A binder for this site on the transcription antitermination protein NusB from Shewanella oneidensis faced a problem of mixed chemistry. The surface placed aromatic and aliphatic side chains among charges of both signs and the exposed backbone of a loop, so nonpolar area had to be covered without stranding polar groups. The effects described here, like the structures, came from prediction rather than measurement, and real binding may differ.

Target sequence: MKPSERRKARRLAVQAIYSWQLSGNNIADVEHEFLTEQSLDGVDVAYFRELFAGVATKKTQLDELIIPHLDRPIDEVSPVEKAIVRLAAYELTFRKDVPFKVAINEAIELAKAFGADESHKFVNGLLDKLVARK

Starting binder, a 66-residue minibinder: MTRDEFHEIADRLLAAVRRGDRDPDEIARLVEEAFEAVGSMDDPEQREFFAFLLREVVRQYRKRAR

At the start, the binder's first helix met the target's K112–D117 stretch through R3, D4 and H7. Its third helix ran from E45 to Q60, passing target F114, R11, Q15, Y18 and L22. Every swap below was made in the binder and compared with the working design, the best found up to that point.

The first design, F50→V + R64→K, underperformed in silico. F50 had packed against target F114, which the shorter valine only grazed, and binder Q46 also lost its packing there. Neither residue at position 64 made a steady contact, so poorer coverage of F114 was the likelier cause.

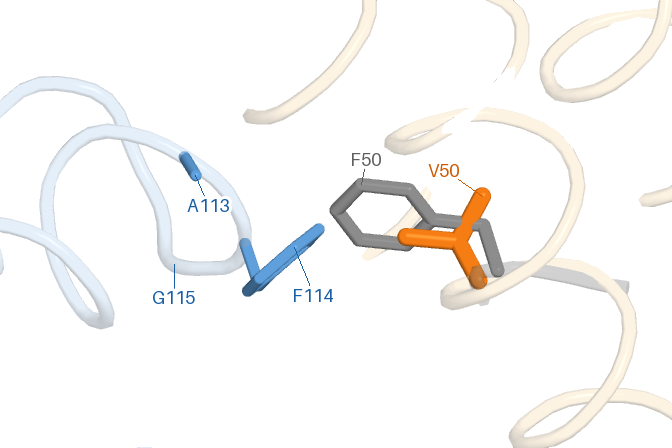
The F50→V swap beside target A113, F114 and G115, with the old side chain gray, the new one orange and target residues blue. Throughout, dashed lines are the polar contacts of just the one model drawn; some don't hold up in repeat predictions, and the text doesn't count them.

F50→L + F52→P + K63→D gave a predicted loss. Leucine hardly reached target F114, and proline gave up the packing of F52 on target Q15 and F34. Lacking an amide hydrogen, proline may also have strained the third helix. Position 63 lost only marginal contacts.

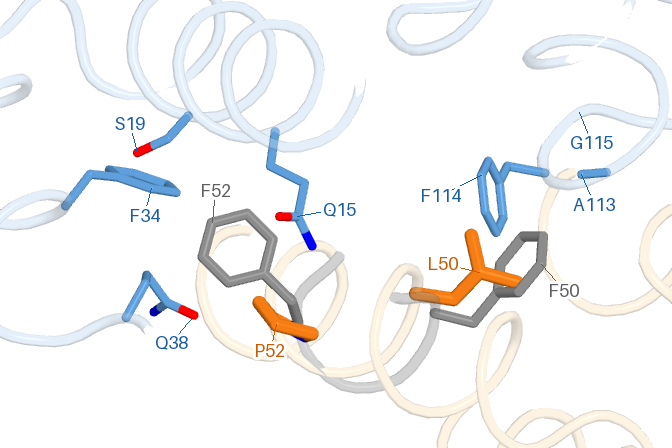
F52→P and F50→L near target Q15, F34 and F114.

R3→K + H7→Y + E56→P was computed to be unfavorable. Tyrosine preserved the contacts of histidine, but lysine lost the salt bridge to target D117 and a hydrogen bond to the A116 backbone. Proline surrendered the packing of E56 on target Y18 and its hydrogen bond to S19, and was a plausible liability in mid-helix.

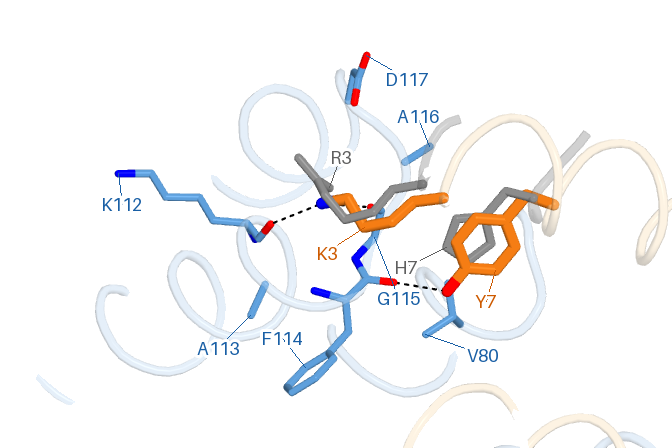
R3→K and H7→Y near target V80, K112, G115 and D117.

A predicted loss followed F52→N + E56→W + Q60→Y. Asparagine replaced aromatic packing on target Q15 and F34 with hydrogen bonds to Q15 and Q38. Tryptophan reached target E33 and F34 but left Y18, while tyrosine kept S23 but left L22. The new contacts apparently did not repay the lost nonpolar packing.

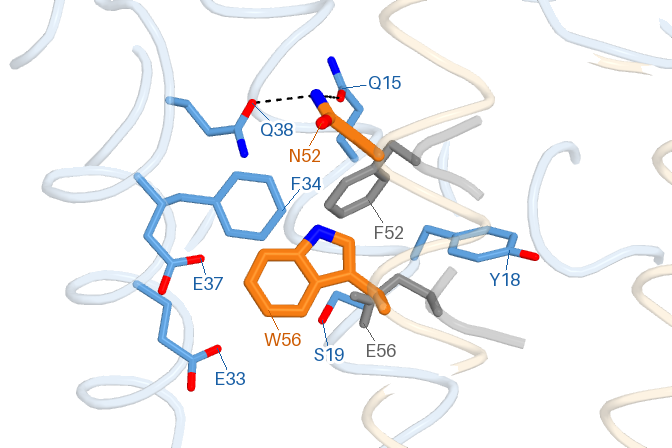
E56→W and F52→N among target Q15, Y18, S19, F34 and Q38.

R3→K + Q60→E outperformed the starting sequence in silico and became the working design. This time lysine kept the salt bridge to target D117, along with a hydrogen bond to the K112 backbone. Glutamate stayed on target L22 but left S23, and binder V57 gained packing on target Y18. With contacts lost as well as gained, the reason for the improvement was unclear.

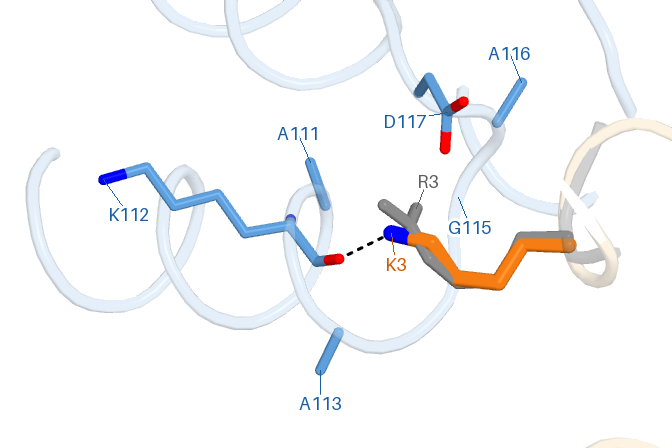
R3→K beside target K112, G115, A116 and D117.

H7→V + F49→Q + V57→M produced a large predicted loss, and the binder could no longer be placed reliably on the target. H7 had packed on target V80, G115 and A116 and hydrogen-bonded to the F114 backbone. F49 had lain among target R11, V14, Q15 and F114, and V57 against Y18 and L22. Removing both rings probably unseated both helices, although no single swap could be blamed.

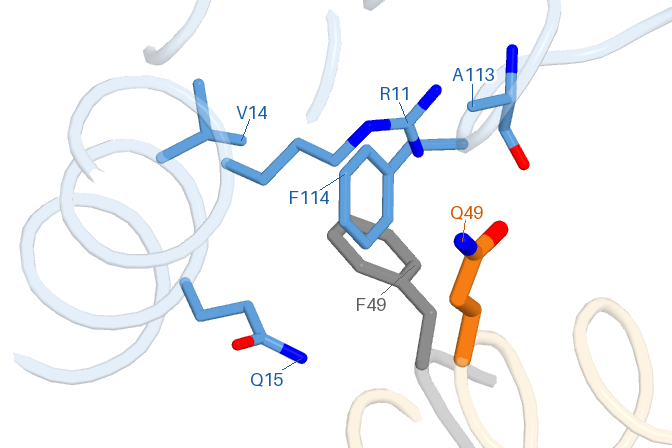
F49→Q among target R11, V14, Q15 and F114.

H7→N + E45→D + Q46→H was computed to be strongly unfavorable. Asparagine only brushed the surface that H7 had covered, and the shorter aspartate exchanged packing and a salt bridge with target R11 for a backbone hydrogen bond. H46 packed on target A113 and F114 but lost the hydrogen bond to A113. Insufficient reach at positions 7 and 45 was a reasonable explanation.

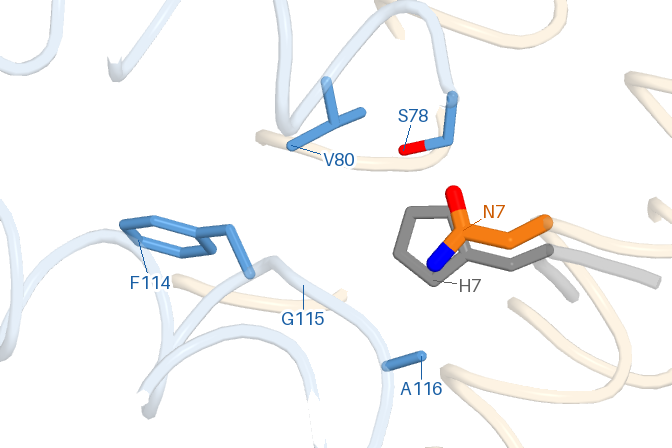
H7→N near target V80, F114, G115 and A116.

The design carrying K3→M + L14→I + R59→F underperformed in silico. Methionine could not reproduce the polar bonds of lysine to target K112 and D117, and phenylalanine forfeited the salt bridge to target E33. Isoleucine kept target L22 but lost P79. Both discarded positive charges had faced acidic partners, which probably mattered.

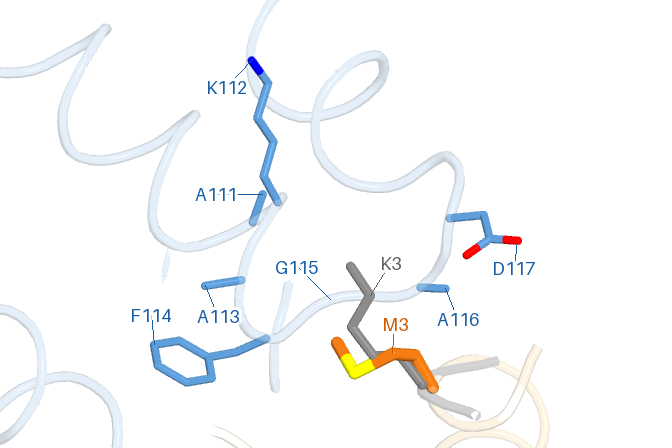
K3→M near target K112, G115 and D117.

For D4→L + E45→N + F49→M, the predicted loss was large. Leucine removed a like-charge pairing with target D117, but also the packing and backbone hydrogen bond there. Asparagine lost the salt bridge to target R11, and methionine retained Q15 and F114 without reaching R11 or V14. A new salt bridge from binder E48 to R11 evidently did not compensate.

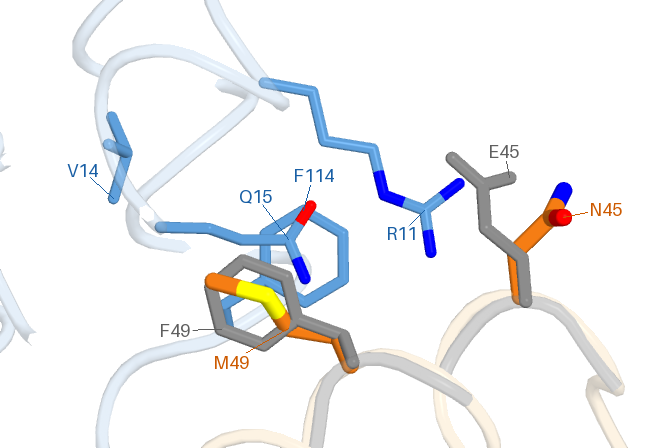
F49→M and E45→N beside target R11, V14, Q15 and F114.

M1→Y + E45→Q + F49→W was computed to be unfavorable. Tryptophan kept the partners of F49, and position 1 lost only a faint contact. Neutral glutamine, however, formed no salt bridge with target R11 and scarcely met it. The missing charge was one likely cause, though binder L14 and V57 also lost packing elsewhere.

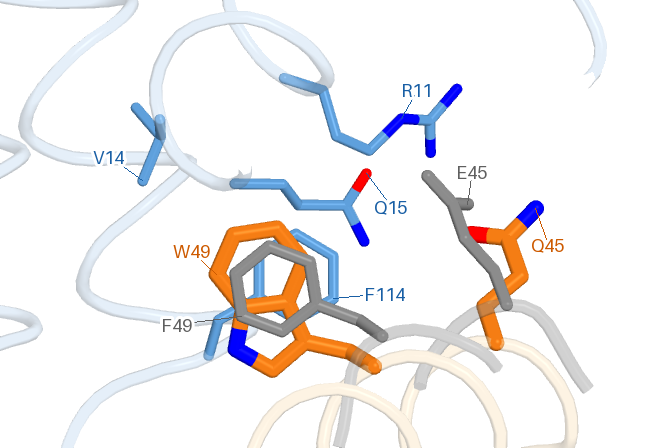
F49→W and E45→Q beside target R11, V14, Q15 and F114.

H7→Y + E56→V made no appreciable difference in silico and was not carried forward. Tyrosine again matched the contacts of histidine. Valine lost the hydrogen bond to target S19 but added L22 to its packing on Y18 and S19, perhaps an even exchange.

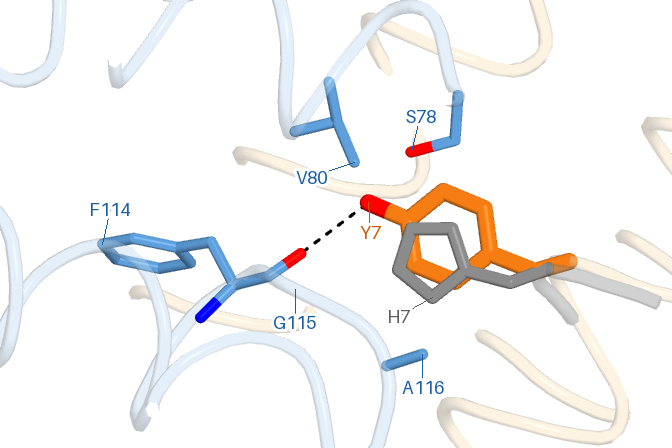
H7→Y near target V80, F114, G115 and A116.

H7→Y + P24→V + F50→M gave a predicted gain and became the working design. Tyrosine held the same partners, while methionine stayed packed on target F114, as valine and leucine had not, possibly because of its length and flexibility. Binder F49 and L53 gained packing on target V80, and K3 bonded to the G115 backbone. Position 24 lay away from the interface, so any contribution was presumably through the binder's fold.

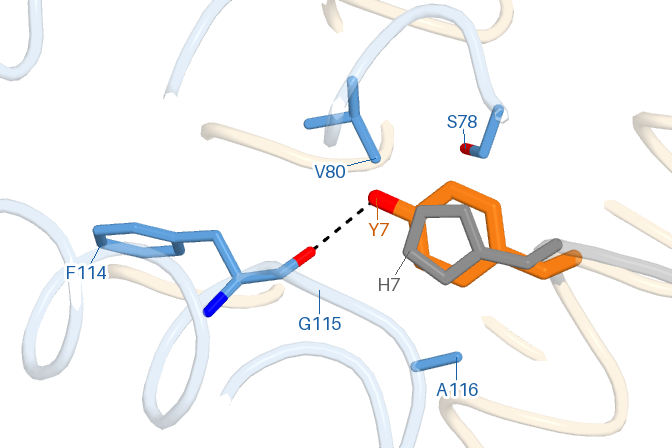
H7→Y with target S78, V80 and F114 through A116.

V31→I + E45→D + E56→V underperformed in silico. Here aspartate did keep the salt bridge to target R11, and valine again traded the S19 hydrogen bond for wider packing, on target Y18 and L22. Position 31 had no steady contact before or after. These contacts offered no clear explanation.

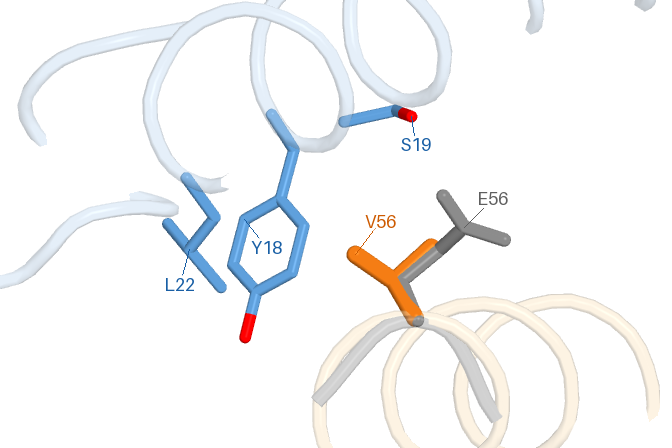
E56→V beside target Y18, S19 and L22.

A predicted loss accompanied M1→L + R18→L + F49→L. L49 contacted target R11, A113 and F114 but abandoned V14, Q15 and V80, suggesting that leucine could not span the space the ring had filled. Binder Q46 also lost its hold on target A113 and F114. L1 gained a backbone hydrogen bond to target D117, and L18 lost a slight contact with target P79.

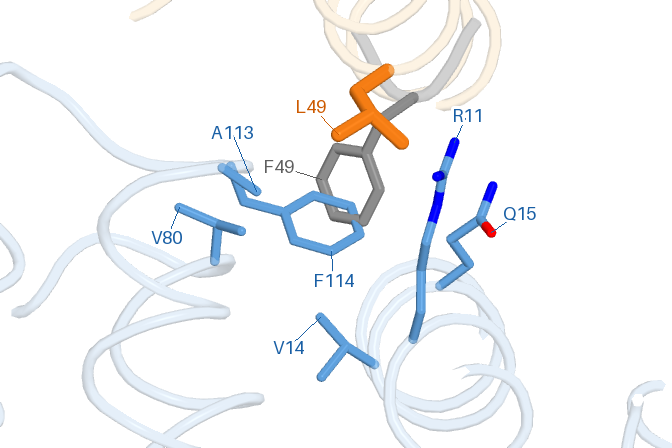
F49→L among target R11, V14, Q15, V80, A113 and F114.

Y7→H + R59→K + E60→Q was computed to be unfavorable. Each new residue kept its predecessor's contacts, including the salt bridge to target E33, and glutamine added target S23. The losses lay elsewhere, as binder K3 let go of the target G115 backbone and F49 left target V80. Tyrosine may have helped to seat these neighbors.

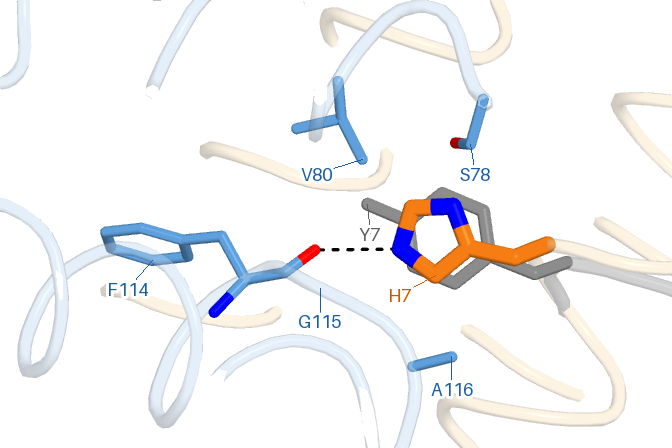
Y7→H near target V80, F114, G115 and A116.

A10→N + R59→K was computed to be roughly neutral and was not retained. Asparagine formed a hydrogen bond to target Y18 where alanine had made no steady contact, and lysine preserved the salt bridge to target E33. Binder E56 gained packing on Y18, while F49 lost target V80, so the changes may have offset one another.

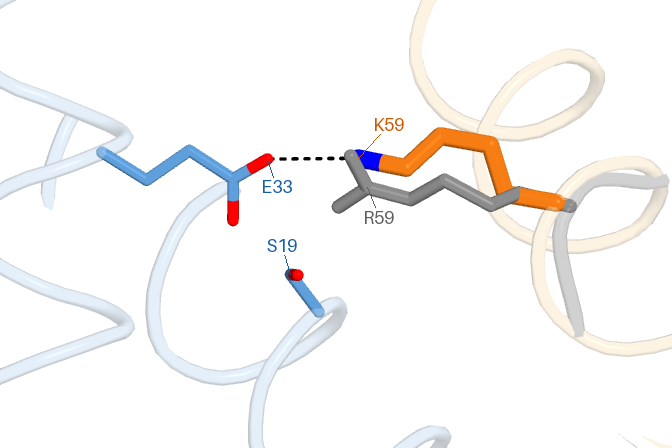
R59→K beside target S19 and E33.

A10→N + R18→E + Q46→L outperformed the working design in silico and replaced it. N10 again bonded to target Y18, which also gained a backbone hydrogen bond with binder L53. Leucine gave up the hydrogen bond to the target A113 backbone but remained on F114, a fitting partner for a nonpolar side chain. E18 had no steady contact. Because A10→N had brought no gain in the previous pairing, the other swaps plausibly contributed.

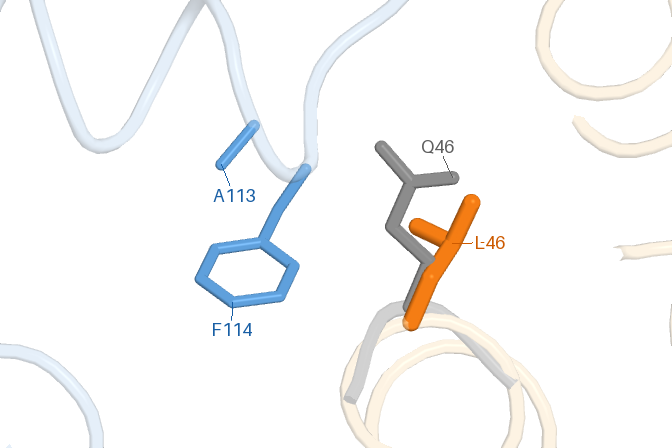
Q46→L beside target A113 and F114.

M1→F + F52→W + R64→W was strongly unfavorable in the prediction. Tryptophan at 52 kept target Q15 and F34, reached Q38 and added hydrogen bonds, yet binder F49 lost target R11 and E56 lost Y18, as though the larger ring had shifted the helix. W64 forfeited a hydrogen bond to the target L22 backbone, and binder K63 lost its bond to N25. F1 found no steady partner.

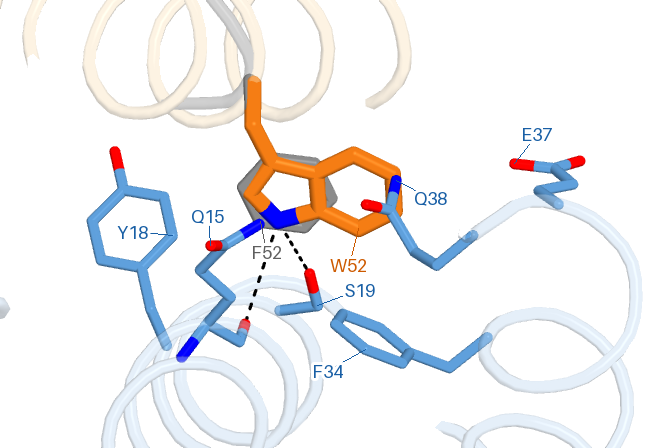
F52→W among target Q15, S19, F34 and Q38.

Y7→H + E48→D + R59→K underperformed in silico. Histidine and lysine kept their direct contacts, and aspartate lost only a glancing one with target R11. Binder K3 again lost its bond to the target G115 backbone, and F49 slipped off target V14. This was consistent with an indirect benefit from tyrosine, though both reversions had included R59→K.

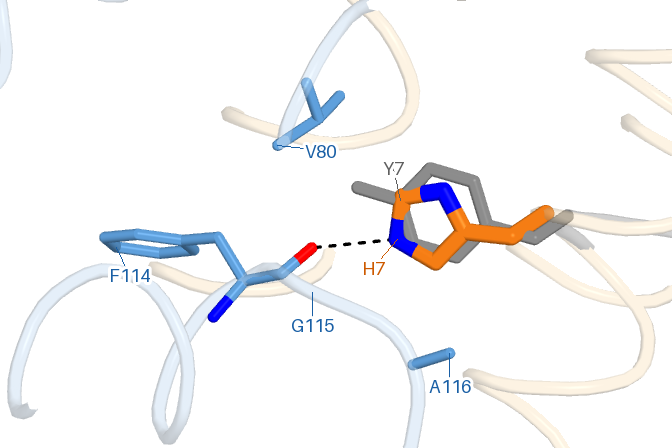
Y7→H beside target V80, F114, G115 and A116.

The best design overall therefore carried R3→K + H7→Y + A10→N + R18→E + P24→V + Q46→L + F50→M + Q60→E. It far outperformed the start in silico, and its interface was predicted with confidence.

Final sequence: MTKDEFYEINDRLLAAVERGDRDVDEIARLVEEAFEAVGSMDDPELREFMAFLLREVVREYRKRAR

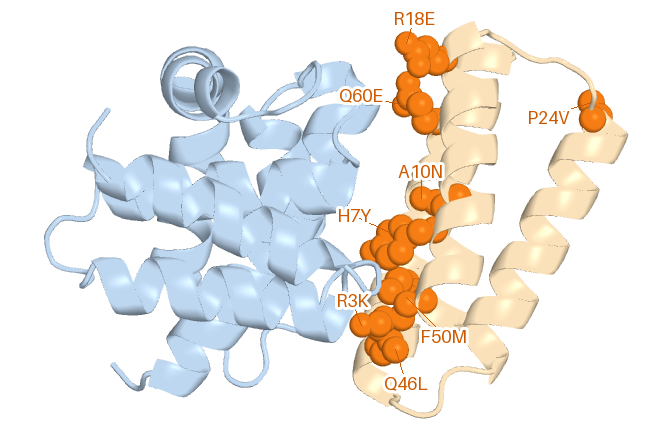
The final complex, with the target pale blue, the binder pale orange and the side chains that differ from the start as orange spheres.

Taken together, the predictions favored a nonpolar center built around target F114. Binder F49 spanned target R11, V14, Q15 and F114, L46 and M50 added cover on F114, and F52 lay on Q15 and F34. Position 7 appeared to need a ring capable of hydrogen bonding, preferably tyrosine, to cover target V80, G115 and A116 while bonding to the F114 backbone. Binder L53 and L14 extended the packing to target Y18 and L22.

Around this center, the predictions favored matched polar groups: glutamate at 45 for target R11, a positive charge at 59 for target E33, and lysine at 3 with aspartate at 4 for the backbone from target K112 to D117. N10 and E56 supplied hydrogen bonds to target Y18 and S19, and K63 and R64 to N25 and the L22 backbone. The features to avoid, inferred from combined swaps, were proline within the third helix, small side chains at 7, valine or leucine at 50, neutral residues at 3, 45 or 59, and replacement of either F49 or F52, even by a larger ring.